# Reshaping a nanobody against ribosomal protein uS19

How do you cover a greasy patch with charges close beside it? This site on the small ribosomal subunit protein uS19 mixes leucines and valines with acidic and basic side chains and exposed backbone, spread over helices and loops. A binder has to displace water without stranding the polar groups.

The target sequence is: MSRSVSKGPFVDLHLVNKVLSARQNNDKKPIKTWSRRSTILPDFIGLTISVHNGRQHVPVFVTENMVGHKLGEFSHTRTFKGHAGDKKAAGSKR

The starting nanobody is: DVQLQASGGGSVQAGGSLRLSCVASQNISGFHIMGWYRQVPGSQRERVALIVNRQTDYAGSVEGRFTISRDNAKNSIYLQMNNLKPEDSAVYYCRALPRGDYWGQGTQVTVSS

This is the structural model for those sequences.
Amino acid sequence: MSRSVSKGPFVDLHLVNKVLSARQNNDKKPIKTWSRRSTILPDFIGLTISVHNGRQHVPVFVTENMVGHKLGEFSHTRTFKGHAGDKKAAGSKR
Amino acid sequence: DVQLQASGGGSVQAGGSLRLSCVASQNISGFHIMGWYRQVPGSQRERVALIVNRQTDYAGSVEGRFTISRDNAKNSIYLQMNNLKPEDSAVYYCRALPRGDYWGQGTQVTVSS
């Protein structure tokens, strides 16, 4: 998803600070965040970002195809047939 | 590979101003995360200012005195430093992360009382 705002895509500064620290220290541990609304930047490729889905942090390994999308798009709950929020599917993860 | 060249350091009396420049070897229109750090001998590098697209963030010790900016046409980022204090004396480094983690060579800032 590419969404144009007047001055560029949104990225939470607290998330960026964690990415900067991880890169500087060569730290491979997953970076925990609640920032589902942050746009995935090319600078994030190769990191694992664990994104909260309302119940738990879901690890997301960032690949090039994800750039421009929001982190929340990749942090799924178990899905079930029905309304938005919870969707039940056979054990899928990513 | 991205190369960053920092300049604009020098000596200034307390209360004075300096403007640091960092020129990239590539077009920076695609750069998202850039910043300025500083280091005194014997200490770790500390973050001074960060720009993420159009958002900025500053260390508490410099907020209100320092301003980070970018000029895509000149492939440059800047740090305007006003009301300088002796504790601002350090080597200042620019940093950018376009598909990697790149640092400039540093520029010395010395603020005398």

Numbering is sequential along each chain and follows no antibody scheme. All structures here are models, so every effect on binding is a prediction. Each mutant is compared with its parent, the best design so far.

## I33->K

The nanobody's I33, in the CDR1 loop, rests against the target's V16, L41 and D43. Lysine here makes a better binder: agree or disagree?

Disagree; predicted binding is far worse, and no reliable pose emerges. Burying a charge among hydrophobic side chains probably costs more than the nearby aspartate can repay.

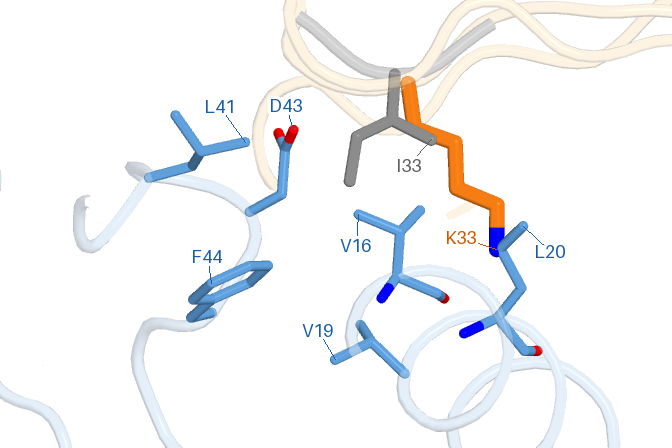
I33->K is overlaid on the parent's pose near target V16, L41 and D43, with the old side chain gray, the new one orange and target residues blue. Dashes in these pictures mark polar contacts in a single prediction; the discussion ignores those that don't recur across predictions.

## R54->N

In CDR2, R54 touches the target's K7. Can an asparagine mutant out-bind the parent?

No, the prediction is roughly a tie. N54 makes no lasting target contact, which suggests that the meeting of two positive side chains adds little.

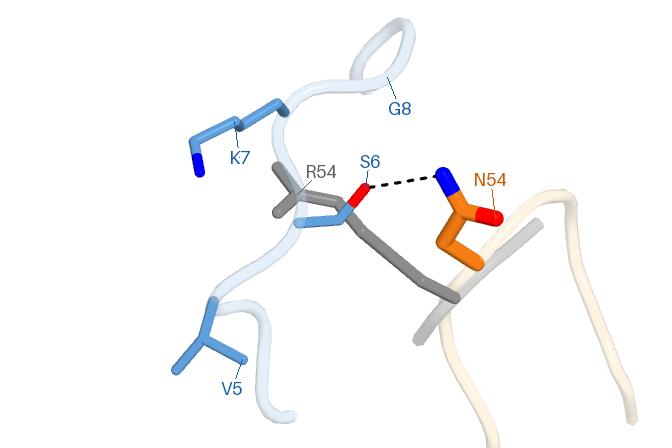
R54->N is shown beside target S6, K7 and G8.

## R99->W

R99, in CDR3, lies against the target's P42 and forms a salt bridge with its E64. Is tryptophan here deleterious to binding?

Yes, it is predicted to be. W99 still meets P42, but an aromatic ring apparently cannot make up for the missing charge pair.

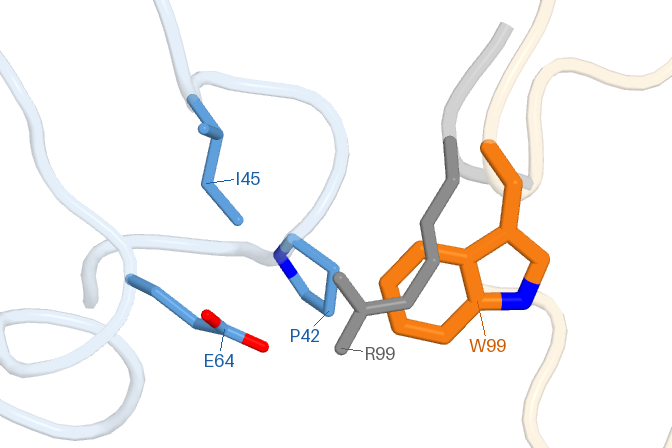
R99->W appears with target P42, I45 and E64.

## I33->L

Leucine rearranges the atoms of I33, the binder's contact with target V16, L41 and D43. Would you agree that this improves binding?

The prediction disagrees: binding is worse. L33 keeps V16 and D43, adds L20 and hydrogen bonds to D43 through its backbone, but loses L41. Shape seems to matter here as well as hydrophobicity.

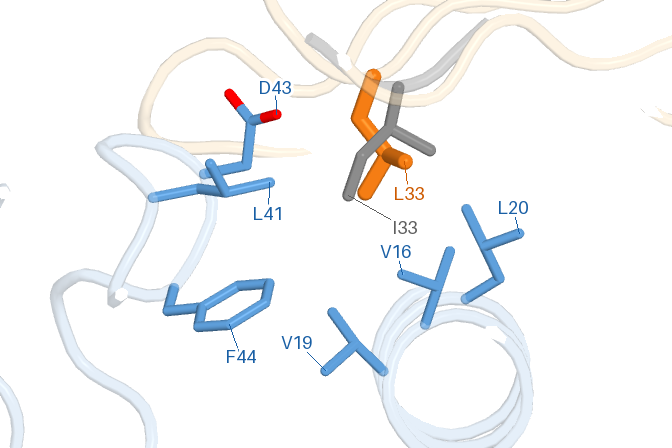
I33->L is drawn among target V16, L20, L41 and D43.

## H32->M

The binder's H32 sits against the target's L41 and P42. Can methionine do better?

No, it falls short in the model. M32 keeps L41 but trades P42 for P9. A flexible chain may fit this surface less well than a flat ring.

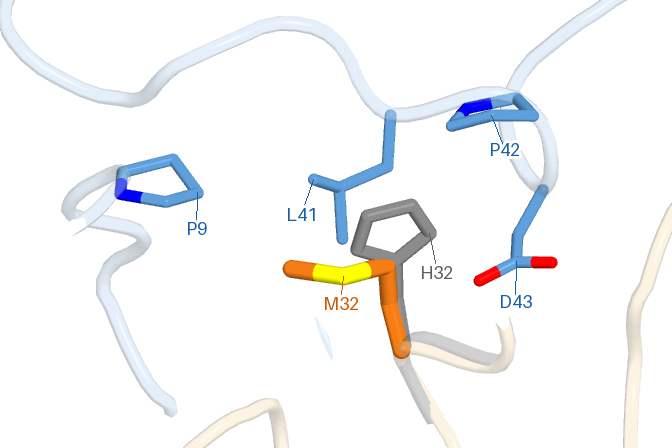
H32->M is shown with target P9, L41 and P42.

## L97->F

L97, in CDR3, contacts the target's L20 and D43. Does enlarging it to phenylalanine harm binding?

Yes, predicted binding weakens. F97 touches the same residues, so the contacts alone do not explain the loss. The ring may simply be an awkward fit.

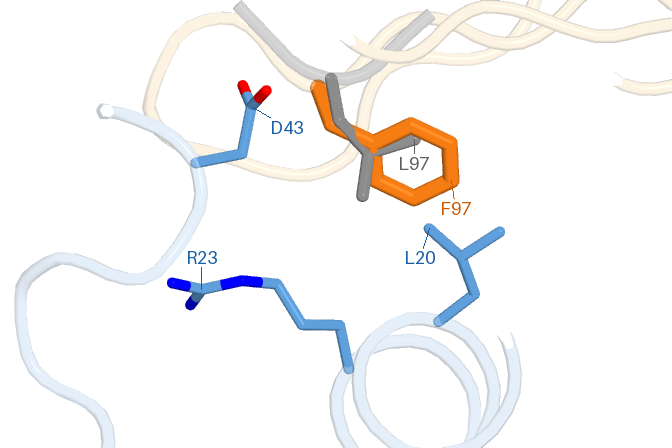
L97->F appears beside target L20, R23 and D43.

## R95->T

The binder's R95 leans on the target's L20 and hydrogen bonds to its backbone. Threonine is an improvement: true or false?

False; computed binding is far worse, with no dependable placement of the nanobody. Threonine is probably too short to reproduce arginine's hold on L20.

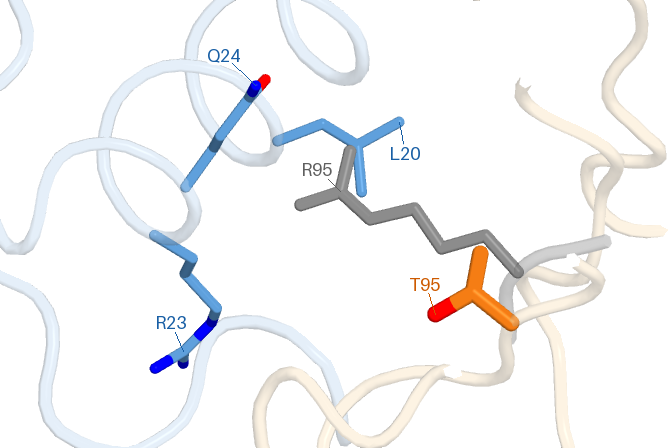
R95->T is drawn with target L20, R23 and Q24.

## I33->R

Arginine replaces the binder's I33 next to target V16, L41 and D43. Can this mutant out-bind the parent?

No, it is predicted to fall far short, and its pose is uncertain. As with lysine, a long charged side chain seems unsuited to this largely nonpolar spot.

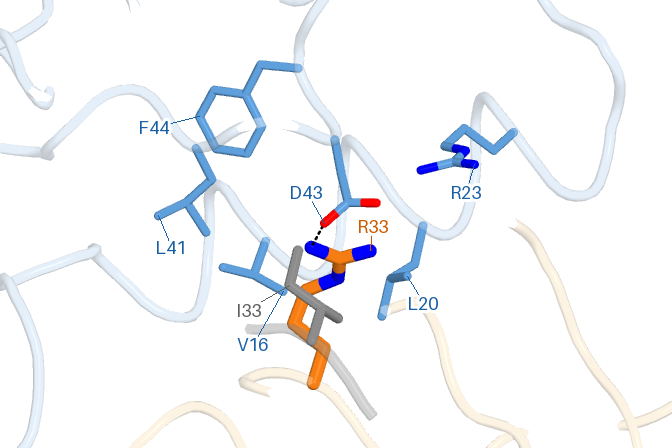
I33->R is shown among target V16, L20, L41 and D43.

## R99->E

Glutamate reverses the charge of the binder's R99, which touches target P42 and pairs with E64. Is the reversal deleterious?

Yes, modelled binding is worse. E99 has no consistent contact with the target and may be repelled by E64. Together with the tryptophan result, this points to a useful salt bridge.

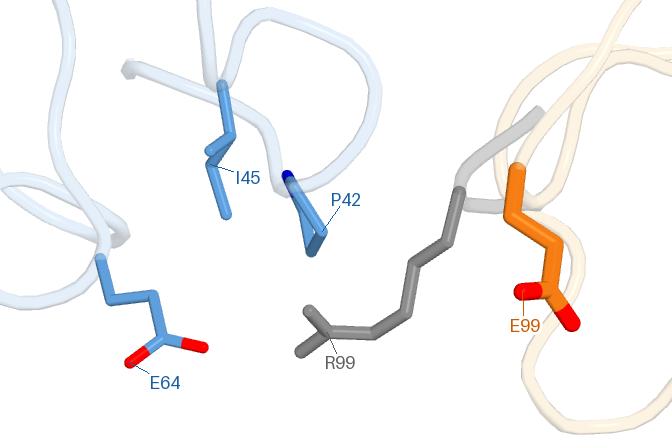
R99->E appears near target P42 and E64.

## P98->K

P98, in CDR3, only grazes the target's D43. A lysine near that acid makes a better binder: agree or disagree?

Disagree; it is expected to bind worse. K98 makes a backbone hydrogen bond to D43, but neighboring R99 loses its salt bridge to target E64. Proline may hold the loop in a shape that positions R99.

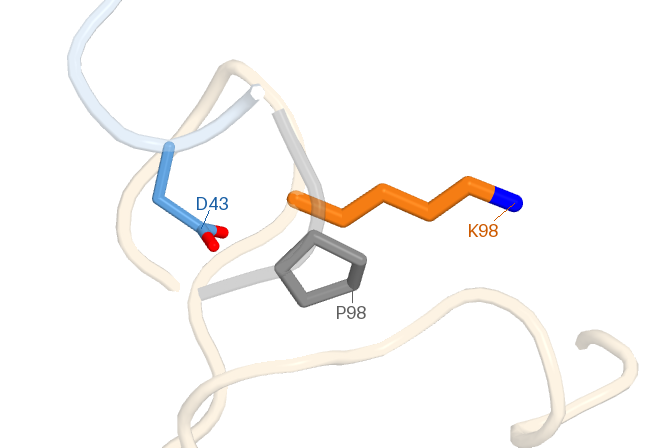
P98->K is drawn beside target D43.

## L97->I

Isoleucine moves the branch point of the binder's L97, which meets target L20 and D43. Can so small a mutation beat the parent?

Yes, it is predicted to bind better. I97 keeps both contacts and also reaches the target's R23. Elsewhere, the binder's H32 gains a backbone hydrogen bond to D43, while its V52 loses touch with target L13. Branching near the backbone seems to suit this position better than phenylalanine's bulk. This mutant becomes the parent.

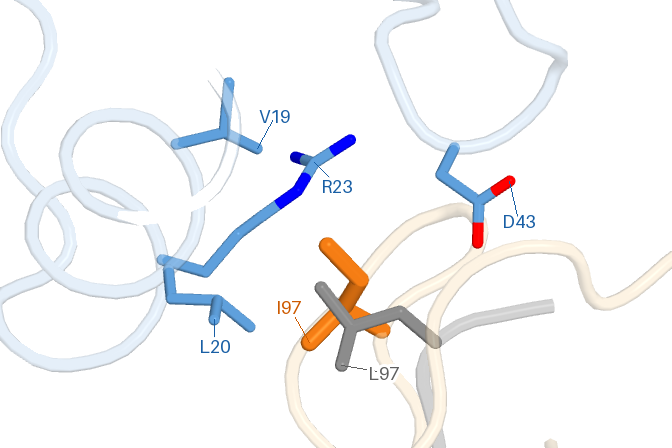
L97->I is shown with target L20, R23 and D43.

## R95->D

Aspartate replaces the binder's R95, which contacts target L20 and bonds to its backbone. Is this deleterious?

Yes, severely so in the prediction. D95 has no stable target contact, and the binder's I97 and D101 both let go of target R23. New contacts, from binder R47 to L20 and from V52 and Q55 to L13, do not compensate. Like threonine, aspartate lacks arginine's reach, a likely reason that both fare badly.

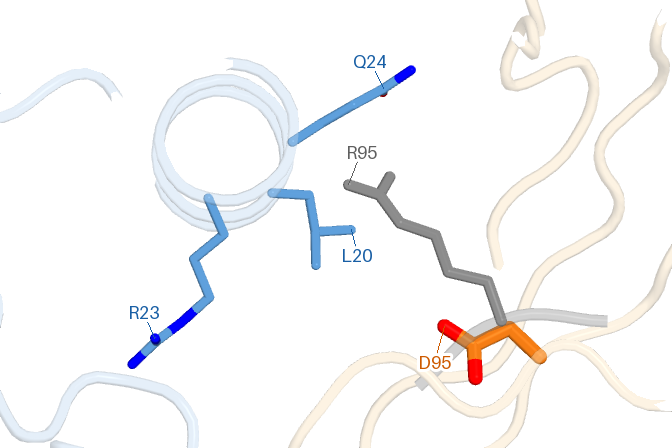
R95->D appears with target L20, R23 and Q24.

## V52->Y

In the current parent, V52 of CDR2 touches the target's V11 and V16. The much larger tyrosine binds better: agree or disagree?

Agree; predicted binding improves. Y52 spans V11, L13 and V16, and the binder's N53 now rests against target L41. The ring probably covers this hydrophobic patch more fully than valine can. The mutation is carried forward alongside L97->I.

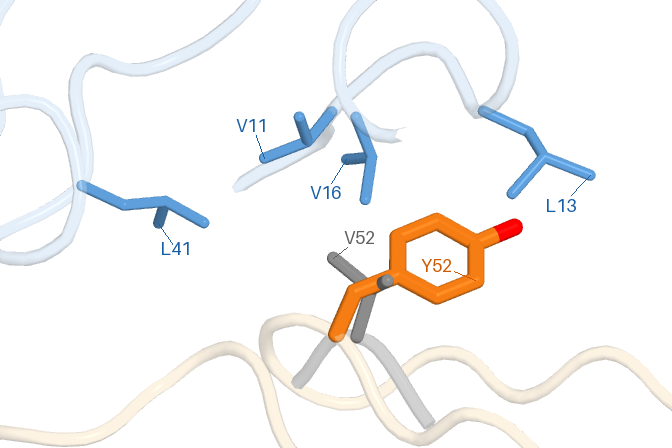
V52->Y is drawn against target V11, L13, V16 and L41.

## I33->P

The binder's I33 now nestles among target V16, L20, L41, D43 and F44, with a backbone hydrogen bond to D43. Can proline outdo it?

No, computed binding is far weaker, and the model settles on no convincing pose. Proline has no backbone NH to donate and constrains the loop, so it plausibly disrupts both bonding and fit.

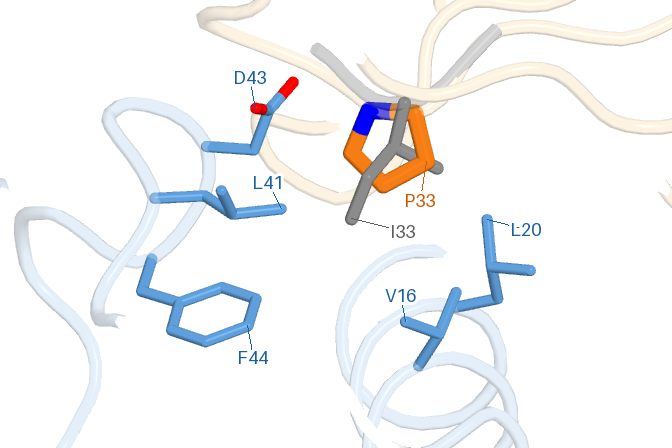
I33->P is overlaid on the parent's pose near target V16, L20, L41, D43 and F44.

## G30->D

G30, in CDR1, lightly brushes the target's P42 and D43. Does adding an aspartate side chain hurt binding?

No, the predicted effect is about neutral. D30 remains at the fringe of the same residues, where its charge can probably stay in water.

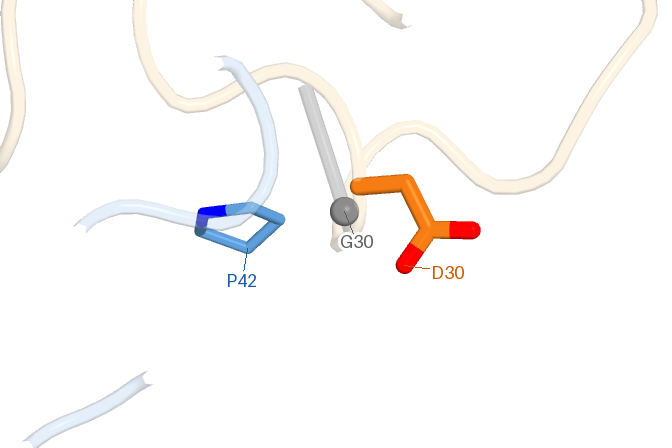
G30->D is shown near target P42.

## F31->D

The binder's F31 makes only glancing contact with target D43. Aspartate here is an improvement: true or false?

False; predicted binding is far worse. The nanobody adopts a different pose, with D31 just skimming target G8. The old contact is too slight to explain this. Perhaps phenylalanine supports the shape of CDR1, or the new charge is unwelcome near D43.

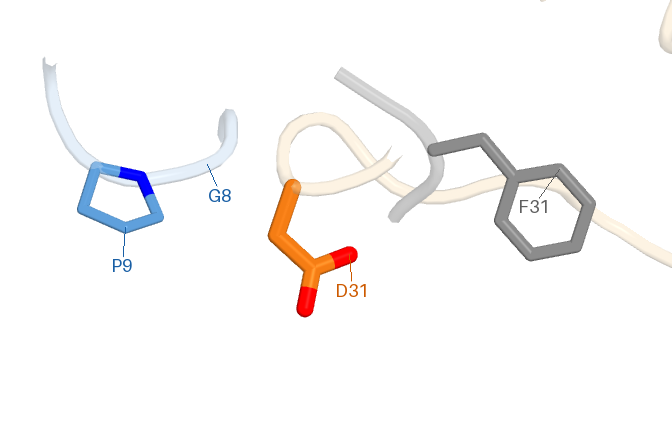
F31->D appears with target G8 and P9, with the parent overlaid on the new pose.

## The resulting design

The best design carries V52->Y/L97->I and is predicted to bind far better than the starting nanobody, with a confidently modelled interface.

Its sequence is: DVQLQASGGGSVQAGGSLRLSCVASQNISGFHIMGWYRQVPGSQRERVALIYNRQTDYAGSVEGRFTISRDNAKNSIYLQMNNLKPEDSAVYYCRAIPRGDYWGQGTQVTVSS

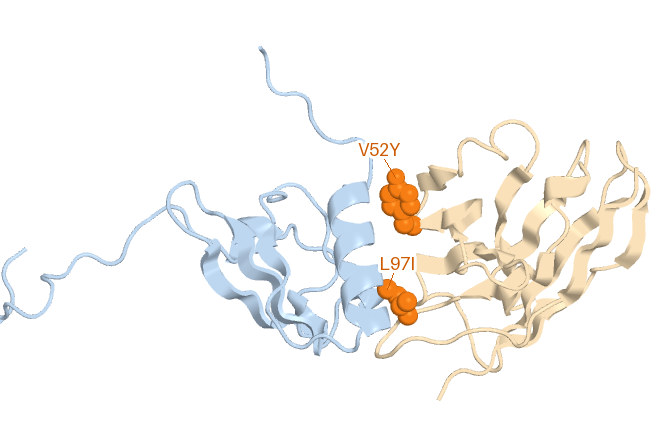
The whole complex shows the target in pale blue and the binder in pale orange, with the side chains of V52->Y/L97->I as orange spheres.

## What uS19 wants from a binder

The predictions favor well-fitted hydrophobic contacts at the center. Isoleucine at binder position 33 sits among the target's V16, L20, L41 and F44, and even leucine is a poorer substitute. Isoleucine also suits position 97, against target L20, R23 and D43, while position 52 has room for a tyrosine ring across V11, L13 and V16.

Around this core, the models favor binder R95 for reaching the backbone of target L20, R99 for its positive charge near target E64, and H32 against target L41 and P42. The R99 salt bridge is seen in the starting design, though it is not among the final design's main contacts. The binder's N53 and Q55 bond to the target backbone at P9 and V11, but their importance is untested.

The predictions argue against charge or proline at binder position 33, short side chains at 95 and phenylalanine at 97. Positions 30 and 54 tolerate the mutations tried, yet F31 and P98 appear worth keeping: a residue that hardly meets the target is not necessarily free to change.